Minibinder edits against a phage tail protein

The starting design was a 78-residue helical minibinder that rested its third and fourth helices against the target, a phage tail protein or possibly one domain of it. All structures and effects on binding described here came from computer prediction, not from measurement.

Target sequence: MFAAKSTCGFYDPSFQQCIPDDAVEITADEHMVLLEGQGKGKLISWGDDGYPFLTEMPAPSPEQLATVERAWRDSRLSATDSVVARHRDEQEEALGTTLTSEQYVELQTYRRTLRNWPEAGGFPLSEHRPPAPTWLSTLPQ

Starting binder sequence: SRVARVVELFRNSEGLSLSEMQSIIKKILPKPPSEEERRELMKEVEPIVVKKGSPSLNMAQSYILYLFPKQQKEKEAQ

Computed backbone of the complex, before any changes:
């Protein structure tokens, strides 16, 4: 088995003919260790001698985390749009509402906190996400 | 055939990450390729990997030929 820094790739001479000039020979066991490590989320890096080895993946950048957290926030706003619309329709019909007035205030407070999530001091750390009202998960439909 | 579907994945791999390719491979092949299928994949996939020169395709080839079969053998040996 061969590994090539120039292509970040592995080559088996038993069926591959185009092996890069900088390729170094590794054992089948070494190749498997590298594949298993990458499958577990480790990074394959190449040394100055051209040999591959495993390293830990770098932590996500704040920018990458921010992208994820904005998408999460938008999803939560979208998921609650129908709850707001239903409450408003029920008020117009004057037949009683699924949410109490206190629950509707909590929902609107939650949605305001979501809209402001990118400005919060804990952003973009997912452990500091605005908590949903506990009753929101128990709504029918 | 399921080998033909894997070959088409490699041909149409533009913009796919290694993880995305592995996920699709597992859907096409719930169990690893047989020895005959492995030999067919060696013949049919290698030209595509060479032509495109993508590190992700090279790694996806290694996954299906070596890693996936080994993982299944280990799971069955328990």
């Amino acid at each position: 088995m061969f590994a090539a820094k120039s292509t970040c790739g592995f080559y088996d001479p038993s069926f591959q003919q185009c092996i890069p000039d900088d390729a170094v020979e590794i054992t089948a066991d070494e190749h498997m260790v590298l594949l298993e490590g990458q499958g577990k989320g480790k990074l394959i890096s190449w040394g100055d001698d051209g040999y591959p080895f495993l390293t830990e993946m770098p932590a996500p950048s704040p920018e990458q985390l921010a992208t994820v957290e904005r998408a999460w926030r938008d999803s939560r706003l979208s998921a609650t749009d129908s709850v707001v619309a239903r409450h408003r329709d029920e008020q117009e019909e004057a037949l009683g509402t699924t949410l109490t007035s206190e629950q509707y205030v909590e929902l609107q407070t939650y949605r305001r906190t979501l809209r402001n999530w990118p400005e919060a001091g804990g952003f973009p750390l997912s452990e500091h996400r605005p908590p949903a009202p506990t009753w929101l998960s128990t709504l029918p439909q | 055939s399921r080998v033909a579907r894997v070959v088409e994945l490699f041909r149409n791999s533009e913009g796919l990450s290694l993880s995305e390719m592995q996920s699709i491979i597992k859907k096409i092949l719930p169990k690893p390729p047989s020895e005959e299928e492995r030999r067919e994949l060696m013949k049919e996939v290698e030209p595509i990997v060479v032509k495109k020169g993508s590190p992700s395709l090279n790694m996806a080839q290694s996954y299906i030929l070596y890693l996936f079969p080994k993982q299944q053998k280990e799971k069955e040996a328990q």

Binder helix 3 lay along the target loop carrying Phe15, Gln16 and Cys18. Binder helix 4 also touched that Phe15, and reached the target strand at Gly9 and Phe10 and the target helix bearing His31, Met32, Leu35 and Glu36. Each mutant carried two binder edits and was compared with the working design, the best one up to that point.

1. Asparagine 58 to isoleucine and leucine 67 to isoleucine, both in helix 4, scored far below the working design. No reliable pose emerged. Asn58 had hydrogen-bonded to the backbone of target Phe10, which an isoleucine side chain cannot do, and Leu67 had packed against target Leu35 and Glu36. Either change could have been responsible.

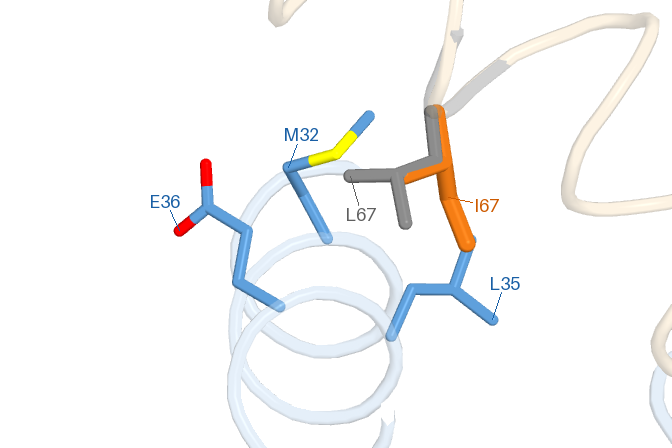
Leucine 67 to isoleucine, overlaid on the earlier pose, with the old side chain gray, the new one orange and target Met32, Leu35 and Glu36 blue. Dashes in these pictures mark polar contacts in a single prediction; some don't hold up in repeat predictions, and the text doesn't count them.

2. With valine 7 to alanine in helix 1 and lysine 43 to arginine in helix 3, the mutant scored below the working design. Its placement on the target was uncertain. Neither original residue had held a steady contact, so the interface offered no explanation.

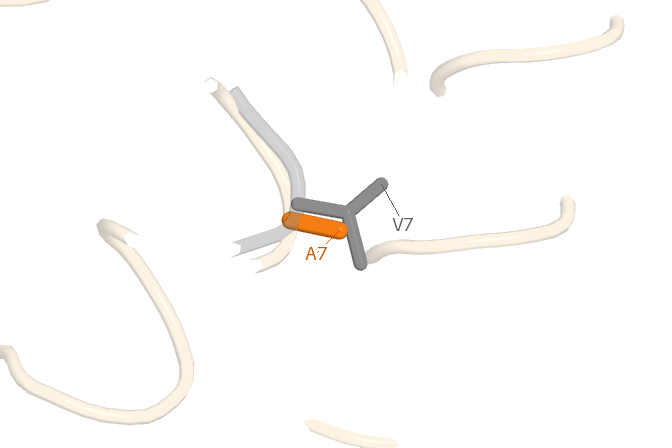
Valine 7 to alanine, overlaid on the earlier pose, with no target residue near enough to draw.

3. Glutamate 46 to lysine in helix 3, paired with lysine 70 to arginine in helix 4, scored far below the working design. The pose was unresolved. Glu46 had packed on target Phe15 and hydrogen-bonded to target Gln16, while Lys70 had formed a salt bridge with target Glu36. Reversing the charge at 46 was chemically the harsher edit, but its effect was not isolated.

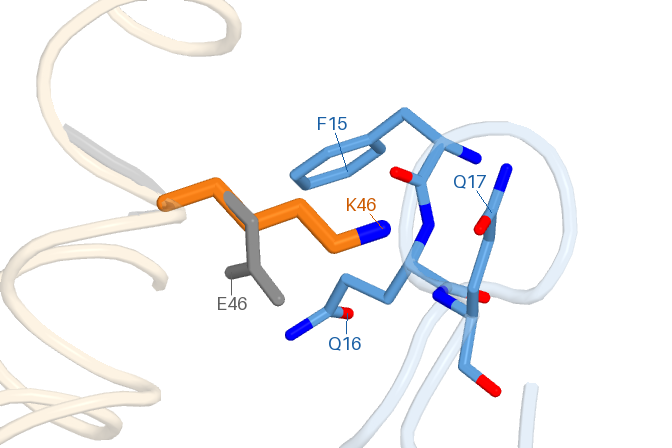
Glutamate 46 to lysine, overlaid on the earlier pose, beside target Phe15, Gln16 and Gln17.

4. Methionine 42 to phenylalanine and valine 50 to isoleucine scored below the working design, with no dependable pose. These helix 3 residues had rested on target Phe15 and Cys18, respectively. Both replacements were bulkier and may have crowded the target loop.

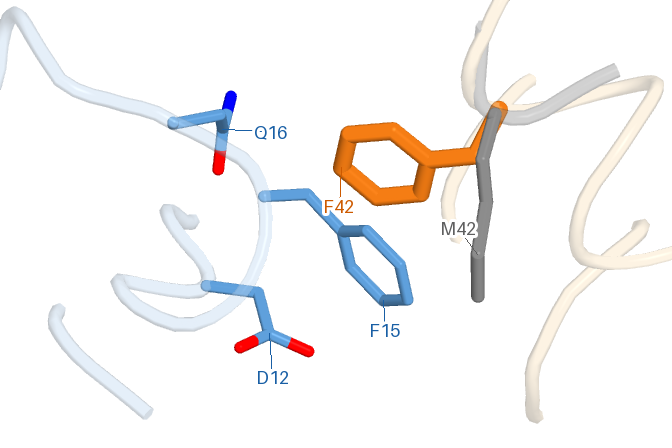
Methionine 42 to phenylalanine, with target Asp12, Phe15 and Gln16.

5. The mutant combining leucine 18 to asparagine in helix 2 with tyrosine 66 to phenylalanine in helix 4 scored far below the working design. It could not be placed with confidence. Leu18 had only grazed target Gln38, whereas Tyr66 had packed on target Met1 and His31 and hydrogen-bonded to target Asp12. Phenylalanine kept the ring but lacked the hydroxyl for that bond, a plausible cost.

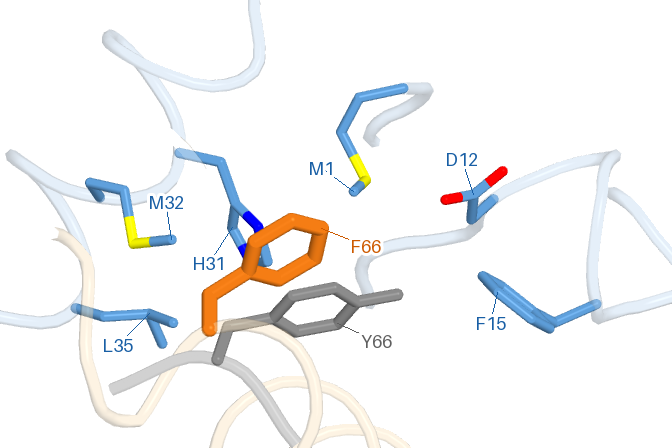
Tyrosine 66 to phenylalanine, among target Met1, Asp12, Phe15, His31, Met32 and Leu35.

6. Serine 62 to lysine and glutamate 74 to aspartate, both in helix 4, scored far below the working design. The binder found no convincing position. Ser62 had sat against target Leu35, where a long, charged lysine may not have fitted. Aspartate kept the negative charge that Glu74 had placed near target Glu36.

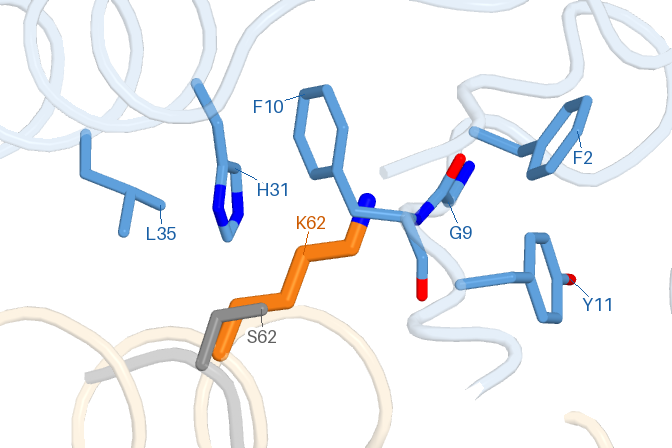
Serine 62 to lysine, overlaid on the earlier pose, near target Phe10, Tyr11, His31 and Leu35.

7. Tyrosine 66 to phenylalanine, this time with lysine 70 to threonine, scored far below the working design. The pose was again uncertain. These helix 4 edits removed the groups that had bonded to target Asp12 and Glu36. Two poor results with Phe66 suggested that the hydroxyl mattered, although that edit was never tested alone.

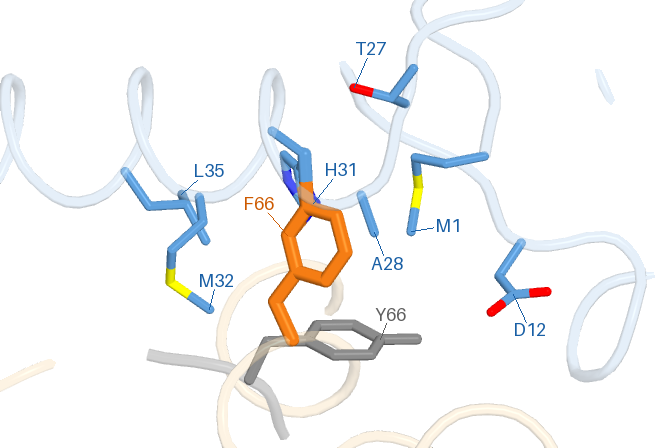
Tyrosine 66 to phenylalanine, with nearby target residues including Met1, Asp12, Ala28 and His31.

8. Serine 19 to alanine in helix 2 and arginine 38 to lysine in helix 3 scored far above the working design, and both were carried forward. Position 19 stayed off the target, but binder Lys38 and Arg39 now packed on target Phe15, as binder Glu46 and Gln61 left it. Glu46 also traded its hydrogen bond to target Gln16 for bonds to the backbone of target Gln17 and Cys18. Backbone NH groups suit a carboxylate, so a better seating of helix 3 may have explained the gain.

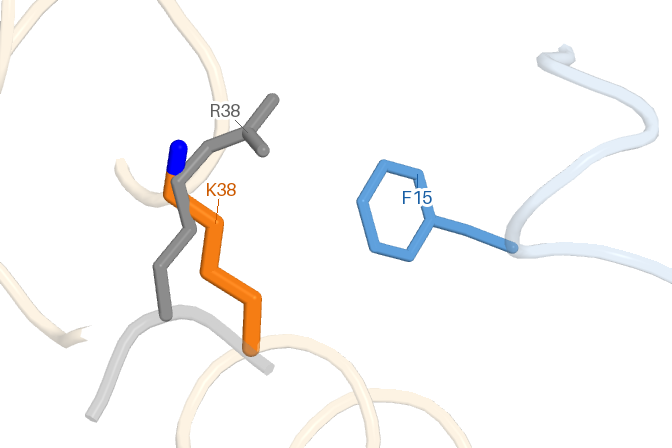
Arginine 38 to lysine, beside target Phe15.

9. Valine 3 to alanine in helix 1, together with leucine 41 to isoleucine in helix 3, scored far below the working design. Neither position steadily touched the target before or after, yet binder Ser62 lost a hydrogen bond to target His31. Altered packing within the binder was a possible cause, but the contacts did not account for so large a drop.

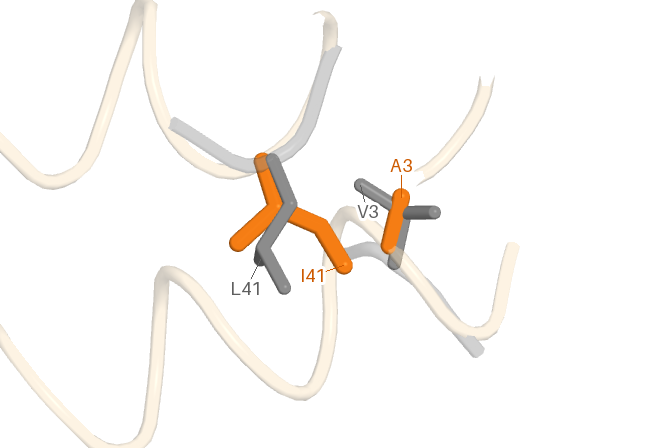
Valine 3 to alanine and leucine 41 to isoleucine, with no target residue close enough to show.

10. Proline 33 to valine in a loop and proline 69 to tyrosine in helix 4 scored above the working design, and the pair was kept. Neither proline had made steady contact, and Val33 made none. Tyr69 packed on target Met1, Ala28 and Met32 and hydrogen-bonded to target Asp12, its ring suiting the nonpolar patch and its hydroxyl the acid. It probably contributed, though the whole pose also shifted. Binder Asn58 moved its hydrogen bond from the backbone of target Phe10 to that of Thr7, and binder Met42 and Glu46 gained packing on target Gln16 and Cys18, respectively.

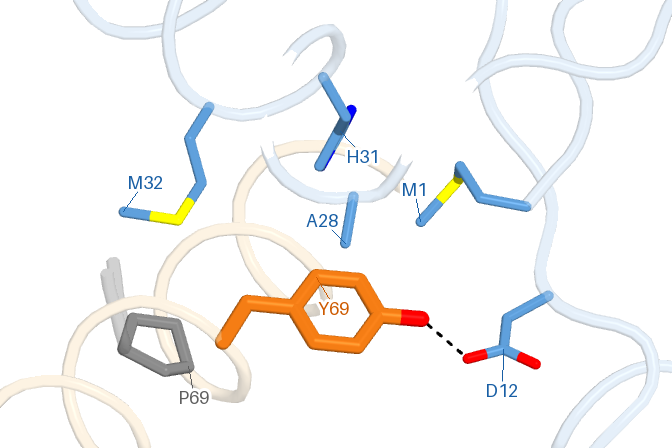
Proline 69 to tyrosine, with the old binder overlaid on the new pose, near target Met1, Asp12, Ala28, His31 and Met32.

11. For glutamine 61 to serine and lysine 70 to valine, both in helix 4, the mutant scored about level with the working design and was not adopted. Position 61 only brushed the target in either form. Lys70 no longer had its original salt bridge and simply packed on target Met32, a role valine could also fill.

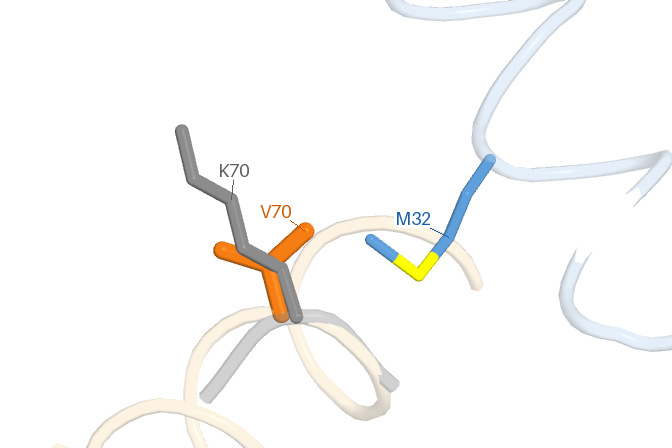
Lysine 70 to valine, beside target Met32.

12. Proline 30 to serine in a loop, with methionine 42 to serine in helix 3, scored above the working design and replaced it. Position 30 remained away from the target. Met42 had covered target Phe15 and Gln16, while Ser42 touched only Phe15. Binder Gln61 and Leu65 gained packing on that Gln16, and binder Arg39 left target Phe15. The smaller side chain may have let helix 4 settle closer, though the loop edit could also have helped.

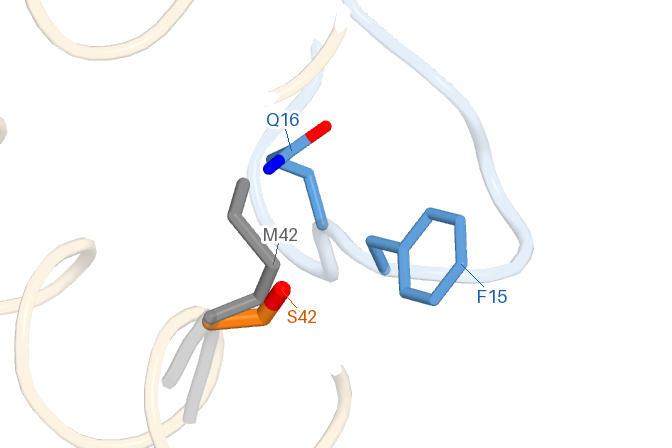
Methionine 42 to serine, with target Phe15 and Gln16.

13. Tyrosine 63 to glutamine and leucine 65 to alanine, both in helix 4, scored far below the working design. Gln63 lost the packing that Tyr63 had made on target Leu35. Leu65 had spanned target Tyr11, Asp12, Phe15 and Gln16, but alanine reached only Asp12 and Phe15. Binder Asn58, Met59 and Ser62 also lost contacts. New contacts with target Phe15 evidently did not make up for the reduced hydrophobic packing.

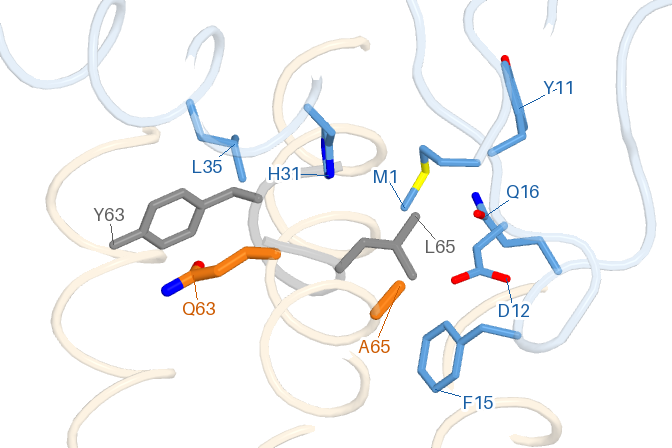
Leucine 65 to alanine and tyrosine 63 to glutamine, with target residues including Tyr11, Asp12, Phe15, Gln16 and Leu35.

14. The mutant with leucine 18 to isoleucine in helix 2 and methionine 59 to isoleucine in helix 4 scored below the working design. Position 18 lost its faint contact with target Gln38. Met59 had nestled among target Phe10, Leu35, Gln38 and Ile44, whereas Ile59 only skimmed target Cys8 and Gln38. The shorter, branched side chain seemed unable to reach into this largely nonpolar pocket.

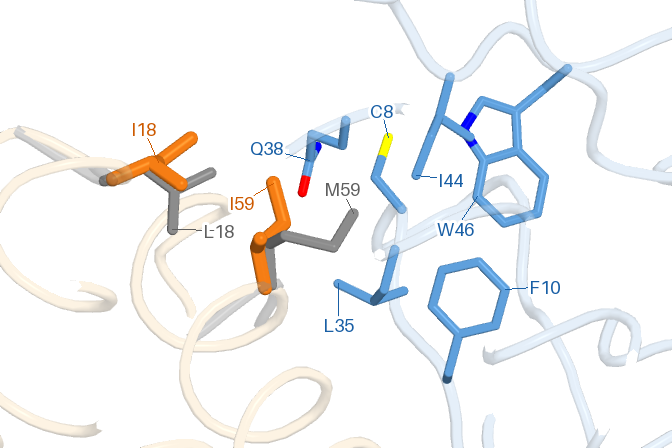
Methionine 59 to isoleucine and leucine 18 to isoleucine, with target Cys8, Phe10, Leu35, Gln38, Ile44 and Trp46.

15. Proline 55 to arginine and asparagine 58 to serine, both in helix 4, scored roughly even with the working design, which stayed in place. Arg55 packed on target Cys8, where proline had only grazed target Thr7. Ser58 preserved the hydrogen bond to the Thr7 backbone and added one to target Tyr11. Binder Met59 and Leu65 lost some packing, perhaps cancelling those gains.

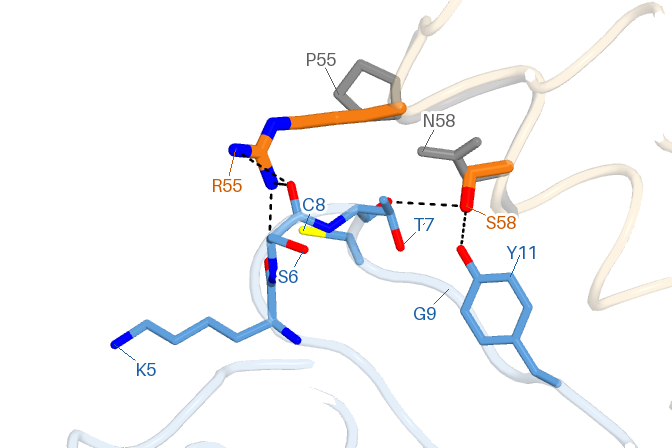
Asparagine 58 to serine and proline 55 to arginine, near target Thr7, Cys8, Gly9 and Tyr11.

16. Lysine 38 to phenylalanine and serine 42 to phenylalanine scored far below the working design. No trustworthy pose was found. Both helix 3 residues had packed on target Phe15, and the added rings may have overfilled the space around it. This agreed with mutant 4, which also carried Phe42.

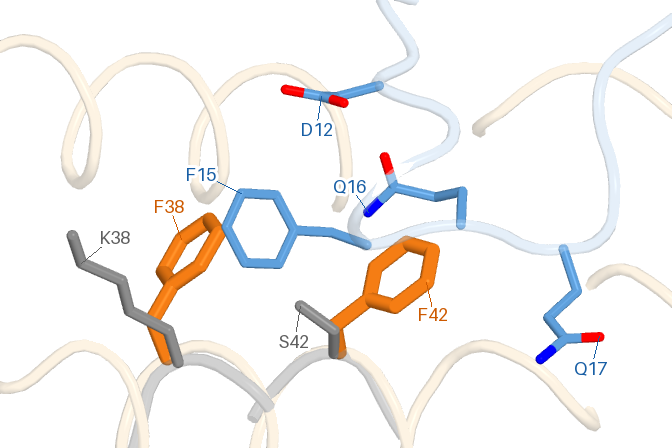
Serine 42 to phenylalanine and lysine 38 to phenylalanine, overlaid on the earlier pose, near target Asp12, Phe15, Gln16 and Gln17.

17. With glutamate 46 to glutamine in helix 3 and glutamine 61 to lysine in helix 4, the mutant scored far below the working design. Gln46 lost the hydrogen bonds to the backbone of target Gln17 and Cys18, and Lys61 only brushed target Gln16, on which Gln61 had packed. Binder Val50 and Asn58 lost contacts too. A neutral amide was probably a weaker partner for that backbone than the carboxylate, though Lys61 may have shared the blame.

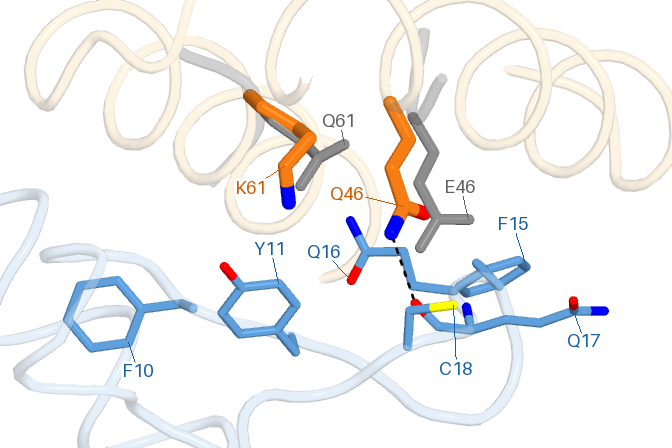
Glutamate 46 to glutamine and glutamine 61 to lysine, with target Phe10, Tyr11, Phe15, Gln16, Gln17 and Cys18.

18. Serine 42 to aspartate in helix 3 and phenylalanine 68 to isoleucine in helix 4 scored far below the working design. The pose was left in doubt. Both original residues had packed on target Phe15. Placing a negative charge against that ring and removing its aromatic partner could each have hurt.

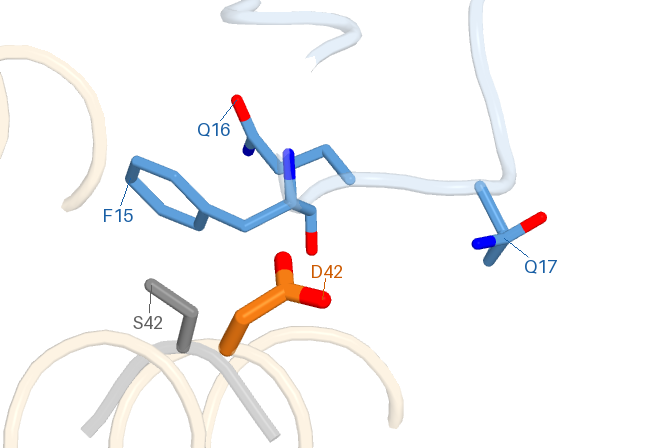
Serine 42 to aspartate, beside target Phe15, Gln16 and Gln17.

The best design overall was mutant 12, which scored far above the start and had a confidently predicted interface. It carried serine 19 to alanine, proline 30 to serine, proline 33 to valine, arginine 38 to lysine, methionine 42 to serine and proline 69 to tyrosine.

Final binder sequence: SRVARVVELFRNSEGLSLAEMQSIIKKILSKPVSEEEKRELSKEVEPIVVKKGSPSLNMAQSYILYLFYKQQKEKEAQ

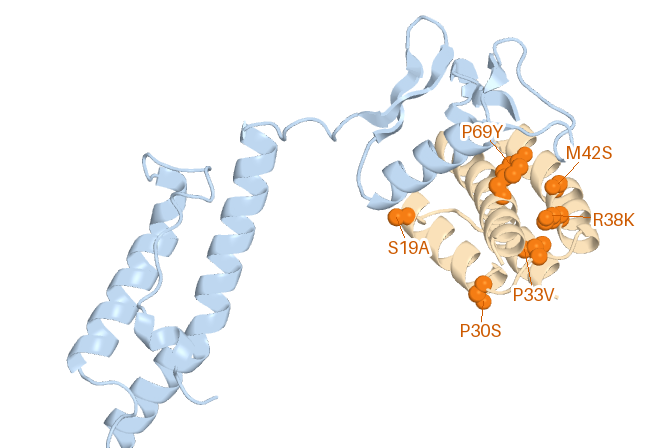
The whole final complex, with the target pale blue, the binder pale orange and side chains that differ from the start as orange spheres.

Because edits came in pairs, the preferences at single positions remained inferences. Around target Phe15, the predictions favored binder Lys38, a small neutral residue at 42, and hydrophobic Leu65 and Phe68. They favored a carboxylate at binder 46 for the backbone of target Gln17 and Cys18, and a small hydrogen-bonding residue, asparagine or serine, at binder 58 for target Thr7.

Along the target helix, the favored binder residues were a long, flexible Met59 in the pocket by target Phe10 and Leu35, a compact Ser62, and Tyr63 on that Leu35. Binder tyrosines at 66 and 69 combined ring packing with hydrogen bonds, in the final pose to target Glu36 and Asp12, respectively. Binder position 70 tolerated valine once its salt bridge had gone.

The predictions argued against binder designs with bulk or negative charge at 42, no acid at 46, isoleucine at 58 or 59, lysine at 62, trimmed side chains at 63, 65 or 68, or no hydroxyl at 66. Even mild edits away from the interface could lower predicted binding.